# Fitting a minibinder to an acyl-CoA thioesterase

A proline sits among lysine and arginine side chains in a loop of the target, an acyl-CoA thioesterase from Flavobacteriales. That loop, its neighbours and the adjoining strands form the site for a 94-residue minibinder. All structures and binding outcomes here are computed, and none has been measured.

Target sequence: MNYTSDKIKVRYNETDQMGIVHHSNYLKFFELARIEWLEKLNMPYEEIESNNIILPVVKCELKFIKPLIFGDIFFIKVFCSKKPTSTIEFTYEIFNDKNEITTEGKTSLAFVDSLTRKPLRCPNMIGKLFE

Starting binder: MSVEERLEKFEELVESIEGEVKDKESFEERLKEIAEEIEADVYIMEEDDILAASYVFKEDGKEYLIFFEAEFDEETGELSESKAKYSIAPLDSQ

Predicted structure:
């Protein structure tokens, strides 16, 4: 299963003095993309949180292939290919407006009860979305 | 104990357990022992083939989470795969 995000434009505050996107901002790009996907699947973050579930990122990996610079337009493909357990793994591919891959990434997020801090198995309504 | 010291000790202890313990119940008992070693509260979820633990501690007024998950083989009941997954950032982000 995969999703392609809306197009995103690199903002000035996301770049260093040379106009190159600072690596710390890639996690925010990945977050925007997975939240957008969940909304399209009728599982907005607000609904997840209203059920006392938080999704901390517990692991991330990044591979930089080509830089993004200020003013670039890009989009993100998001994949979920593994069955969720008490974690969900998303993989990401960022493409520029020439459809060239610029970045690969992974995030693992844990299902945690916001009140008790106990790990949770992936809720069935979420797990069914990524079968 | 600092955040970094807890993480380093957690990694050491988990690696040791993964080499020694294969069944879910023994693994769960060792995960509880880790909590004392790293001075953290532990919360464990065990469902079907999955054992997961969250270790929660405070440092300088901030709450942190170390998250662990292991999968066990349904037929043998033995450890099939385990991965230490960590969150270094505060659990309650502003």

Each variant mutates the binder and is compared with the current lead, the best design so far, which is initially the starting binder.

## 1. E69K

Please excuse the basic question, but what does E69K do to predicted affinity?

Result: It reduces it. On the binder's third strand, Glu69 hydrogen-bonds to the target's Thr85, Ser86 and Thr87, including the Ser86 backbone. Lysine reaches only the threonines. A carboxylate can accept hydrogen bonds from both hydroxyls and backbone amides, whereas lysine's amine only donates, which may explain the loss.

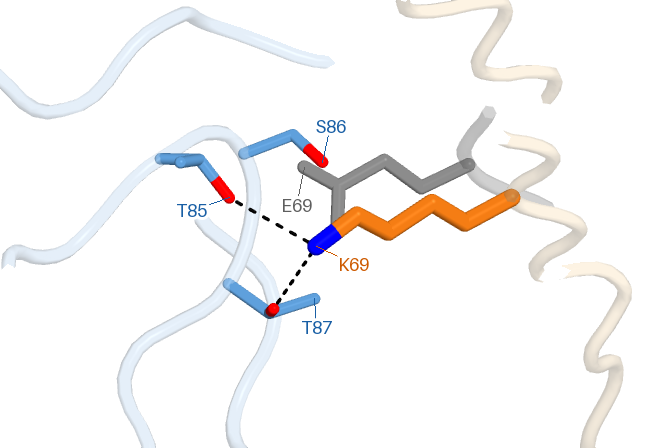
E69K beside target Thr85, Ser86 and Thr87, with the old side chain gray, the new one orange and target residues blue. Throughout, dashed lines are the polar contacts of just the one model drawn; the text counts only contacts that most of the models share.

## 2. A52V+Y86I

What does A52V+Y86I do to the modelled strength of the complex?

Result: It weakens it. On the second strand, Val52 keeps alanine's contact with target Pro119 and adds Ser86, while the loop residue Ile86 loses tyrosine's faint touch on target Val58. Binder Ser54 also loses its hydrogen bond to the target's Arg117 backbone. Valine's bulk may shift the fit, but either mutation could be responsible.

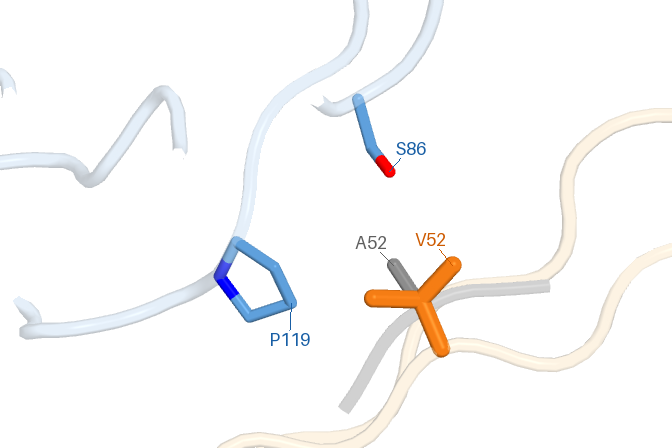
A52V with target Ser86 and Pro119.

## 3. I50A+K85M+L91Q+D92E

Would I50A+K85M+L91Q+D92E leave the binder binding any differently from the current lead?

Result: Yes, more weakly, by prediction. Met85, in a binder loop, settles against target Val58, Lys59 and Thr87. However, Ala50 gives up isoleucine's contact with target Thr85, and Gln91 gives up leucine's with Arg117. Position 92 stays clear of the target. The lost nonpolar contacts plausibly outweigh the gain.

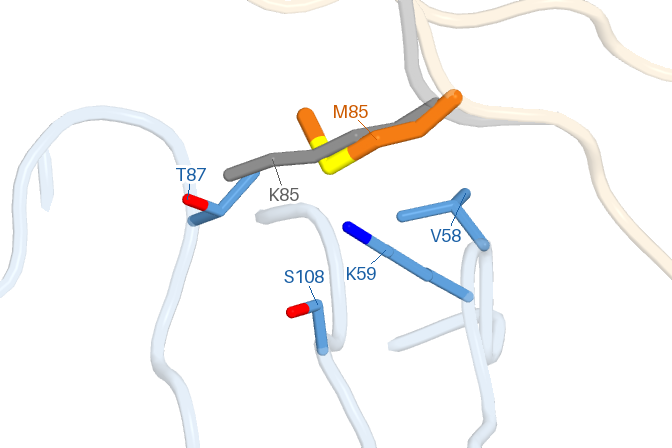
K85M with target Val58, Lys59, Thr87 and Ser108.

## 4. D48E+E63T+E69Y+K85M

Can you explain what D48E+E63T+E69Y+K85M does to binding?

Result: It impairs predicted binding. Thr63 cannot keep glutamate's salt bridge to target Arg117, and Tyr69 merely rests against Ser86 in place of the hydrogen-bond network. Glu48 loses a marginal contact, while Met85 again meets target Val58 and Lys59. The missing carboxylates at 63 and 69 are the likeliest causes.

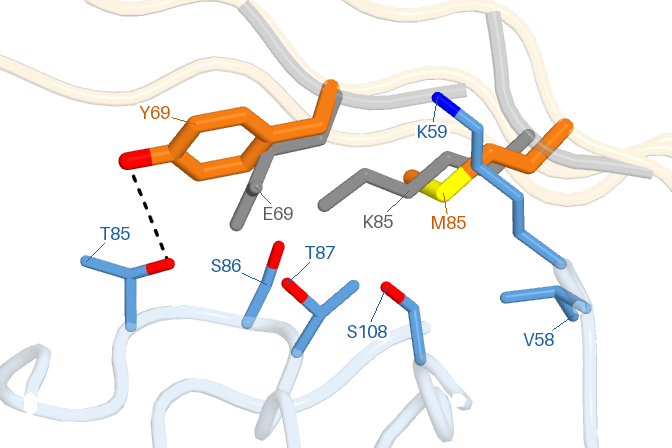
E69Y and K85M with target Val58, Lys59, Thr85, Ser86, Thr87 and Ser108.

## 5. I50L

Would I50L make the binder better?

Result: Probably, yes; predicted binding improves, and this becomes the current lead. On the second strand, Ile50 contacts only target Thr85, while leucine also reaches Ser86 and Arg121. Branching farther from the backbone may help it span this surface. Binder Glu47 gains a salt bridge to Arg121 too, though it also does so in weaker variants.

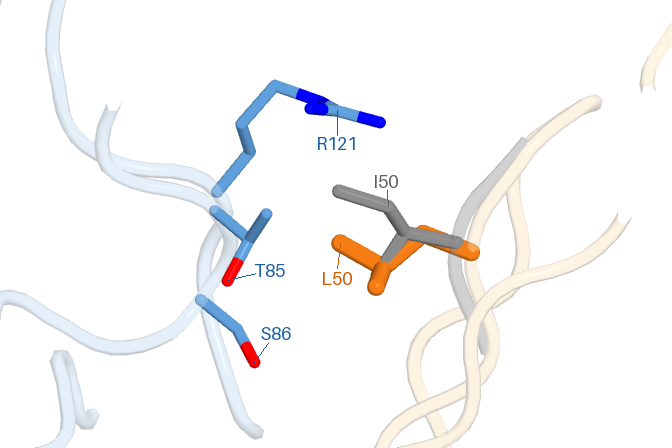
I50L with target Thr85, Ser86 and Arg121.

## 6. Y43Q+L65M+K83L+S87N

Is there any binding penalty from Y43Q+L65M+K83L+S87N?

Result: None is predicted, and no bonus either, so the lead stays. Gln43 lies against target Arg117 and Lys118 as tyrosine does. Met65 makes firmer contact with Pro56 and Val112, but Asn87 loses serine's hydrogen bond to the Val58 backbone. Leu83 makes no lasting contact. Gains and losses may cancel.

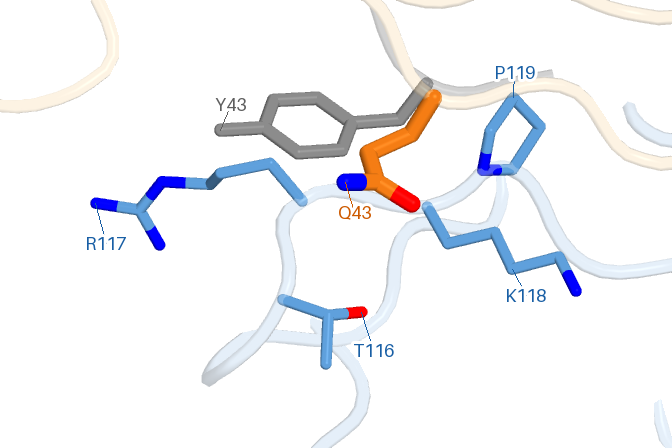
Y43Q with target Thr116, Arg117, Lys118 and Pro119.

## 7. M45L+Y86D

What does M45L+Y86D do to affinity for the target?

Result: It raises predicted affinity, and both mutations are carried forward. On the first strand, Leu45 covers target Pro119, Leu120 and Arg121, just as methionine does. Asp86 only grazes Val58 and Lys59, though its charge complements the lysine. Binder Leu65 gains contact with target Val112, and Glu69 bonds to the Thr87 backbone. Neither mutation can be credited alone.

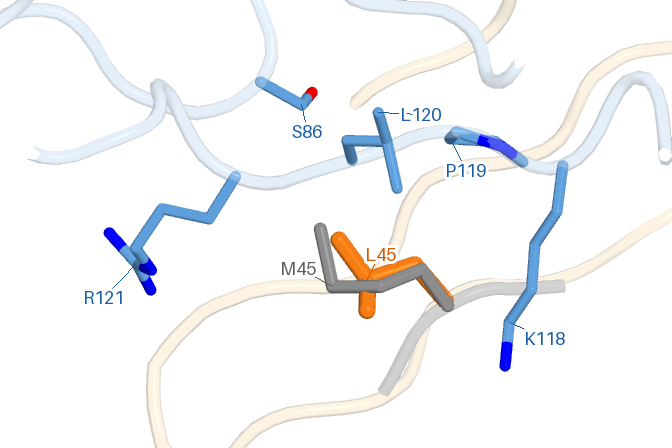
M45L with target Ser86, Lys118, Pro119, Leu120 and Arg121.

## 8. I88F

What does I88F do to the strength of the complex?

Result: Nothing notable in the model, so it is not kept. With either residue, this loop position forms a backbone-to-backbone hydrogen bond with target Val58, an interaction that needs no particular side chain.

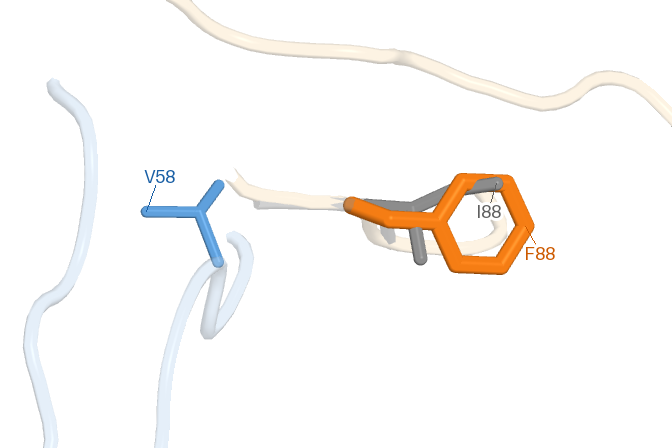
I88F with target Val58.

## 9. L45E

Would L45E leave the binder binding any differently from the current lead?

Result: Yes, it is expected to bind more weakly. Glutamate forms a salt bridge to target Lys118 and still touches Pro119, but abandons Leu120 and Arg121. Even in this positively charged loop, nonpolar coverage seems worth more here than an ion pair.

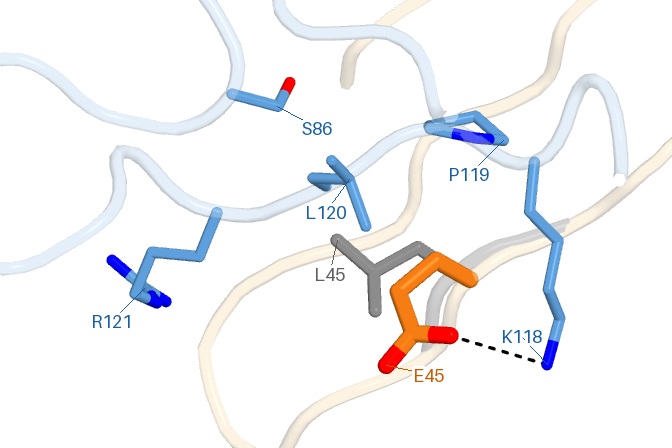
L45E with target Ser86, Lys118, Pro119, Leu120 and Arg121.

## 10. Y43E+L50I

How does Y43E+L50I affect binding?

Result: It leaves predicted binding about unchanged, and the lead stays. Glu43 takes over tyrosine's contacts with target Arg117 and Lys118. Ile50 keeps Arg121 but loses Thr85, and binder Glu69 lets go of Thr87. A negative charge near the basic loop might offset those losses.

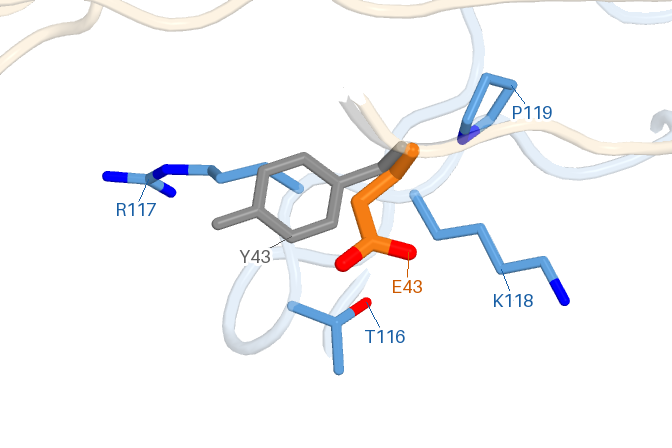
Y43E with target Thr116, Arg117, Lys118 and Pro119.

## 11. I44E+L45F+L65Y+E69H

Would I44E+L45F+L65Y+E69H make the binder better?

Result: Probably not; it looks far worse in the model. Glu44 remains peripheral, and Phe45 keeps leucine's partners. The losses lie mainly on the third strand, where Tyr65 leaves target Val112 and His69 bonds only to Ser86. Binder Leu91 also parts from Arg117. Disrupting position 69 again is a likely contributor.

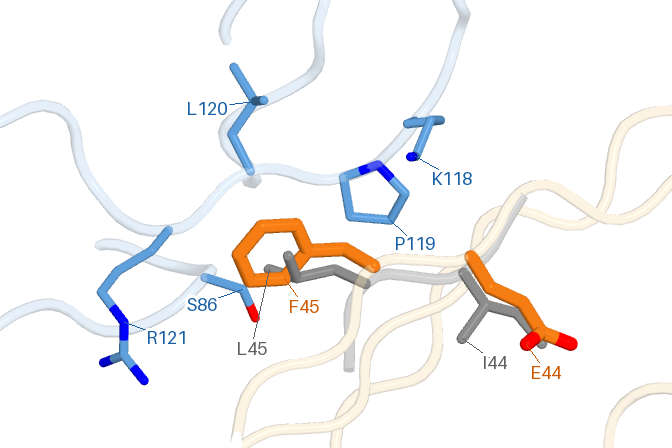
L45F and I44E with target Ser86, Lys118, Pro119, Leu120 and Arg121.

## 12. A89S

Does A89S carry a binding penalty?

Result: The prediction shows neither penalty nor bonus, so it is set aside. This loop position trades alanine's contact with target Val58 for a hydrogen bond to the Val57 backbone, apparently an even exchange.

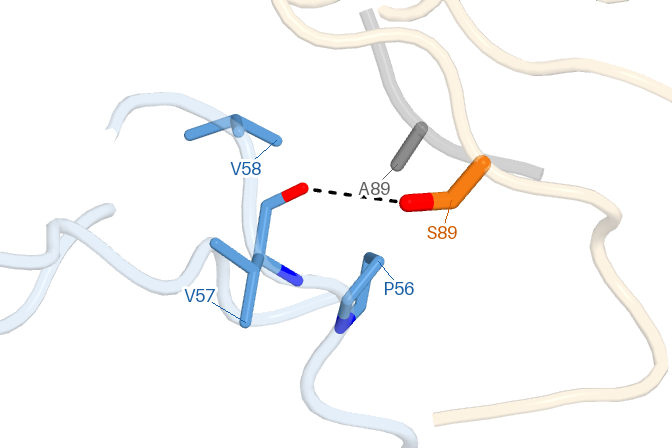
A89S with target Pro56, Val57 and Val58.

## 13. S26A+E36K+E71L+D86N

What does S26A+E36K+E71L+D86N do to affinity?

Result: It leaves predicted affinity essentially alone, and the lead stays. Positions 26 and 36 sit on a binder helix, out of contact with the target. Leu71, on the third strand, fits against target Thr85 more closely than glutamate, while Asn86 loses aspartate's faint contacts with Val58 and Lys59.

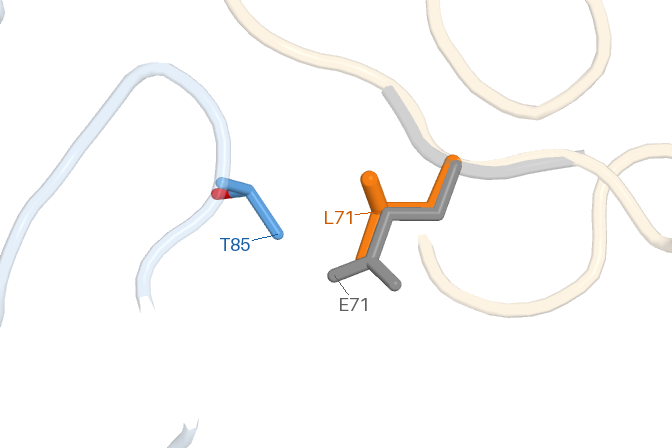
E71L with target Thr85.

## 14. S54W

What does S54W do to the strength of the complex?

Result: It greatly weakens the modelled complex. On the second strand, Ser54 hydrogen-bonds to the target's Arg117 backbone and touches Pro119. Tryptophan reaches Pro56, Val112 and Pro119 but forfeits the bond. Binder Val56 and Leu65 also lose their contacts with target Arg117 and Val112, respectively, suggesting that the ring crowds out its neighbours.

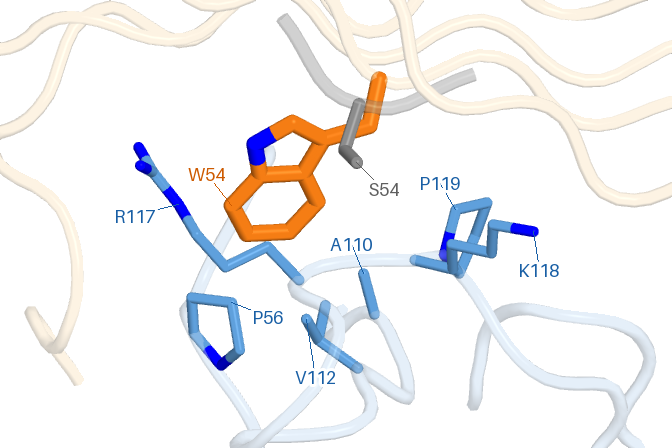
S54W with target Pro56, Ala110, Val112, Arg117, Lys118 and Pro119.

## 15. Y43E+E71L+K83L+K85S

Would Y43E+E71L+K83L+K85S leave the binder binding any differently from the current lead?

Result: Yes, more strongly, by prediction, and it becomes the current lead. Glu43 stays against target Arg117 and Lys118, Leu71 meets Thr85, Leu83 engages Lys59 and Thr87, and Ser85 brushes Val58. Binder Glu81 gains a salt bridge to target Lys82, and binder Asp86 now bonds backbone to backbone with Val58 and contacts Lys59.

Removing two lysines may ease the approach to a positive surface. Only K85S is new, the others having appeared in neutral combinations, but no variant isolates it.

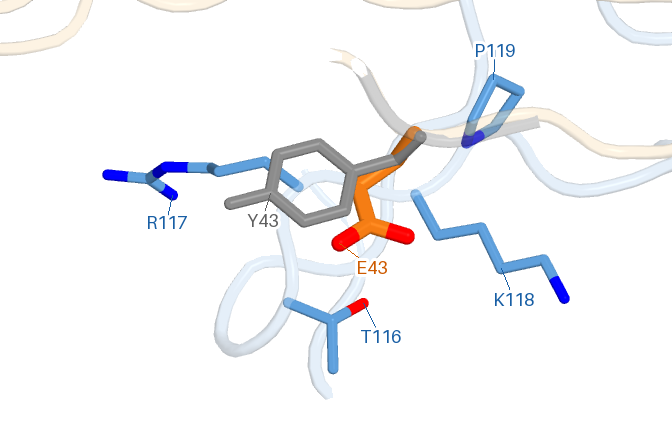
Y43E with target Thr116, Arg117, Lys118 and Pro119.

## 16. A89V

Can you explain what A89V does to binding?

Result: Predicted binding is about unchanged, so it is not kept. Valine reaches target Pro56 and Val58, where alanine now has no stable contact. Meanwhile, target Lys59 loses its contact with binder Leu83 and its salt bridge to Asp86, perhaps cancelling the gain.

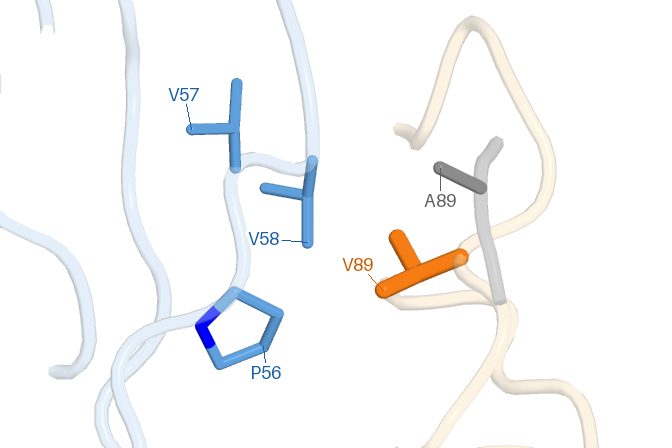
A89V with target Pro56, Val57 and Val58.

## 17. D86Y

Would D86Y make the binder better?

Result: Probably not; predicted binding is worse. In the current lead, Asp86 pairs with the target's Val58 backbone, forms a salt bridge to Lys59 and hydrogen-bonds to the Cys60 backbone. Tyrosine only skims Val58. A short acidic side chain appears to hold this loop against the target strand better.

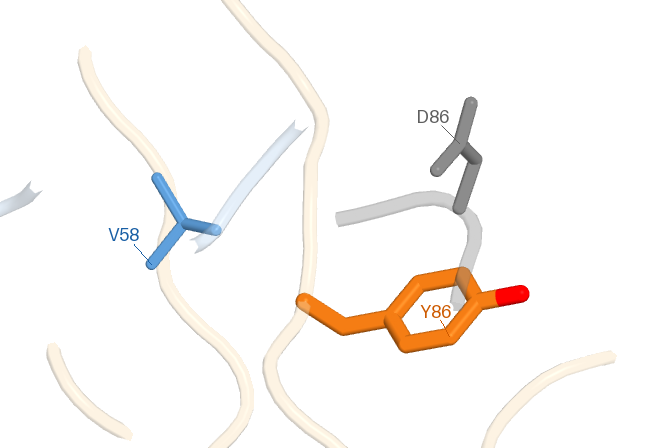
D86Y with target Val58, the old binder laid onto the new pose.

## 18. S54Y

Is there any binding penalty from S54Y?

Result: Yes, a penalty is predicted. Tyrosine contacts target Val112, Arg117 and Pro119 but, like tryptophan, loses serine's bond to the Arg117 backbone. Binder Leu65 shifts from Val112 to Pro56, and Asp86 loses its backbone pairing with Val58. Despite its hydroxyl, tyrosine seems too large to stand in for serine.

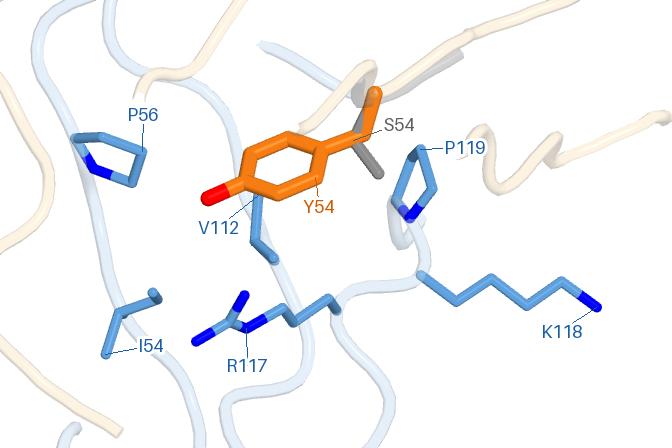
S54Y with target Ile54, Pro56, Val112, Arg117, Lys118 and Pro119.

## 19. A52F+E69L

What does A52F+E69L do to affinity for the target?

Result: It sharply reduces predicted affinity. Phe52 spreads from target Pro119 onto Ser86, Thr87 and Ala110, while binder Phe67 loses Thr87 and Pro119, as though displaced. Leu69 cannot make glutamate's side-chain hydrogen bonds and hardly reaches the target. Crowding and lost bonds may both contribute.

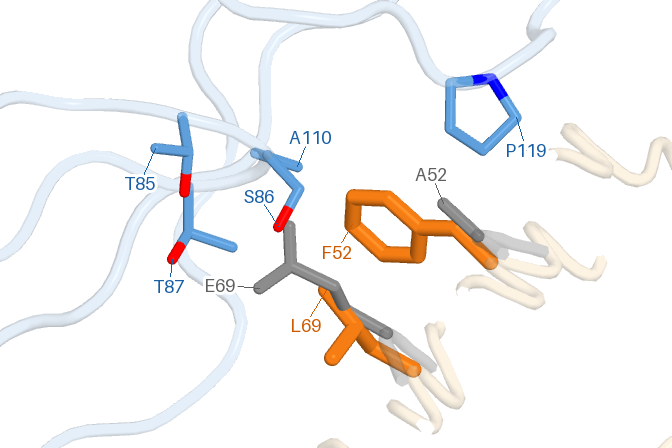
A52F and E69L with target Thr85, Ser86, Thr87, Ala110 and Pro119.

## What this target wants from a binder

The best design is variant 15, which carries Y43E+M45L+I50L+E71L+K83L+K85S+Y86D. It is predicted to bind far better than the starting binder, with a confidently modelled interface.

Final binder: MSVEERLEKFEELVESIEGEVKDKESFEERLKEIAEEIEADVEILEEDDLLAASYVFKEDGKEYLIFFEALFDEETGELSESLASDSIAPLDSQ

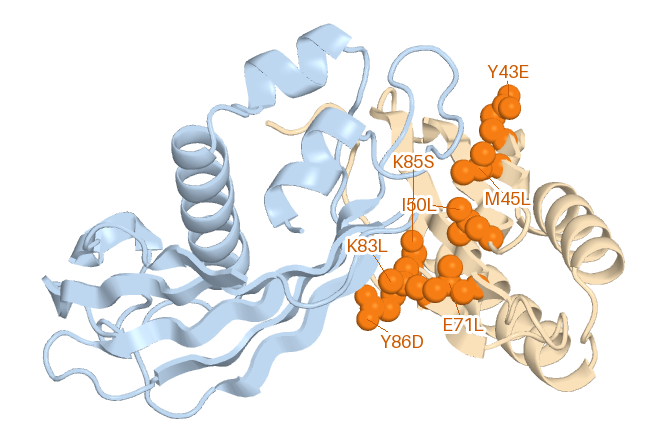
The final complex, with the target pale blue, the binder pale orange and side chains that differ from the start as orange spheres.

The predictions favor a close nonpolar fit around target Pro119, supplied by binder Leu45, Ala52 and Phe67. That phenylalanine, never mutated here, also spans target Val58, Thr87, Ala110 and Val112. Leucines at binder positions 50, 65, 71, 83 and 91 extend the contact.

They also favor precisely placed polar groups on the binder: Glu69 facing target Thr85, Ser86 and Thr87, a small Ser54 at the Arg117 backbone, and Asp86 along Val58 to Cys60. Acidic residues complement the target's positive charges, with binder Glu47 and Asp49 at Arg121, Glu63 at Arg117 and Glu81 at Lys82. Binder positions 43, 88 and 89 appear tolerant.

The predictions argue against aromatic rings at binder position 54, glutamate at 45 and tyrosine at 86. Every variant that replaces Glu69 or enlarges Ala52 fares worse, although the changes at 52 always come with another mutation. On this target, extra contact seldom appears to repay a lost hydrogen bond or a displaced neighbour.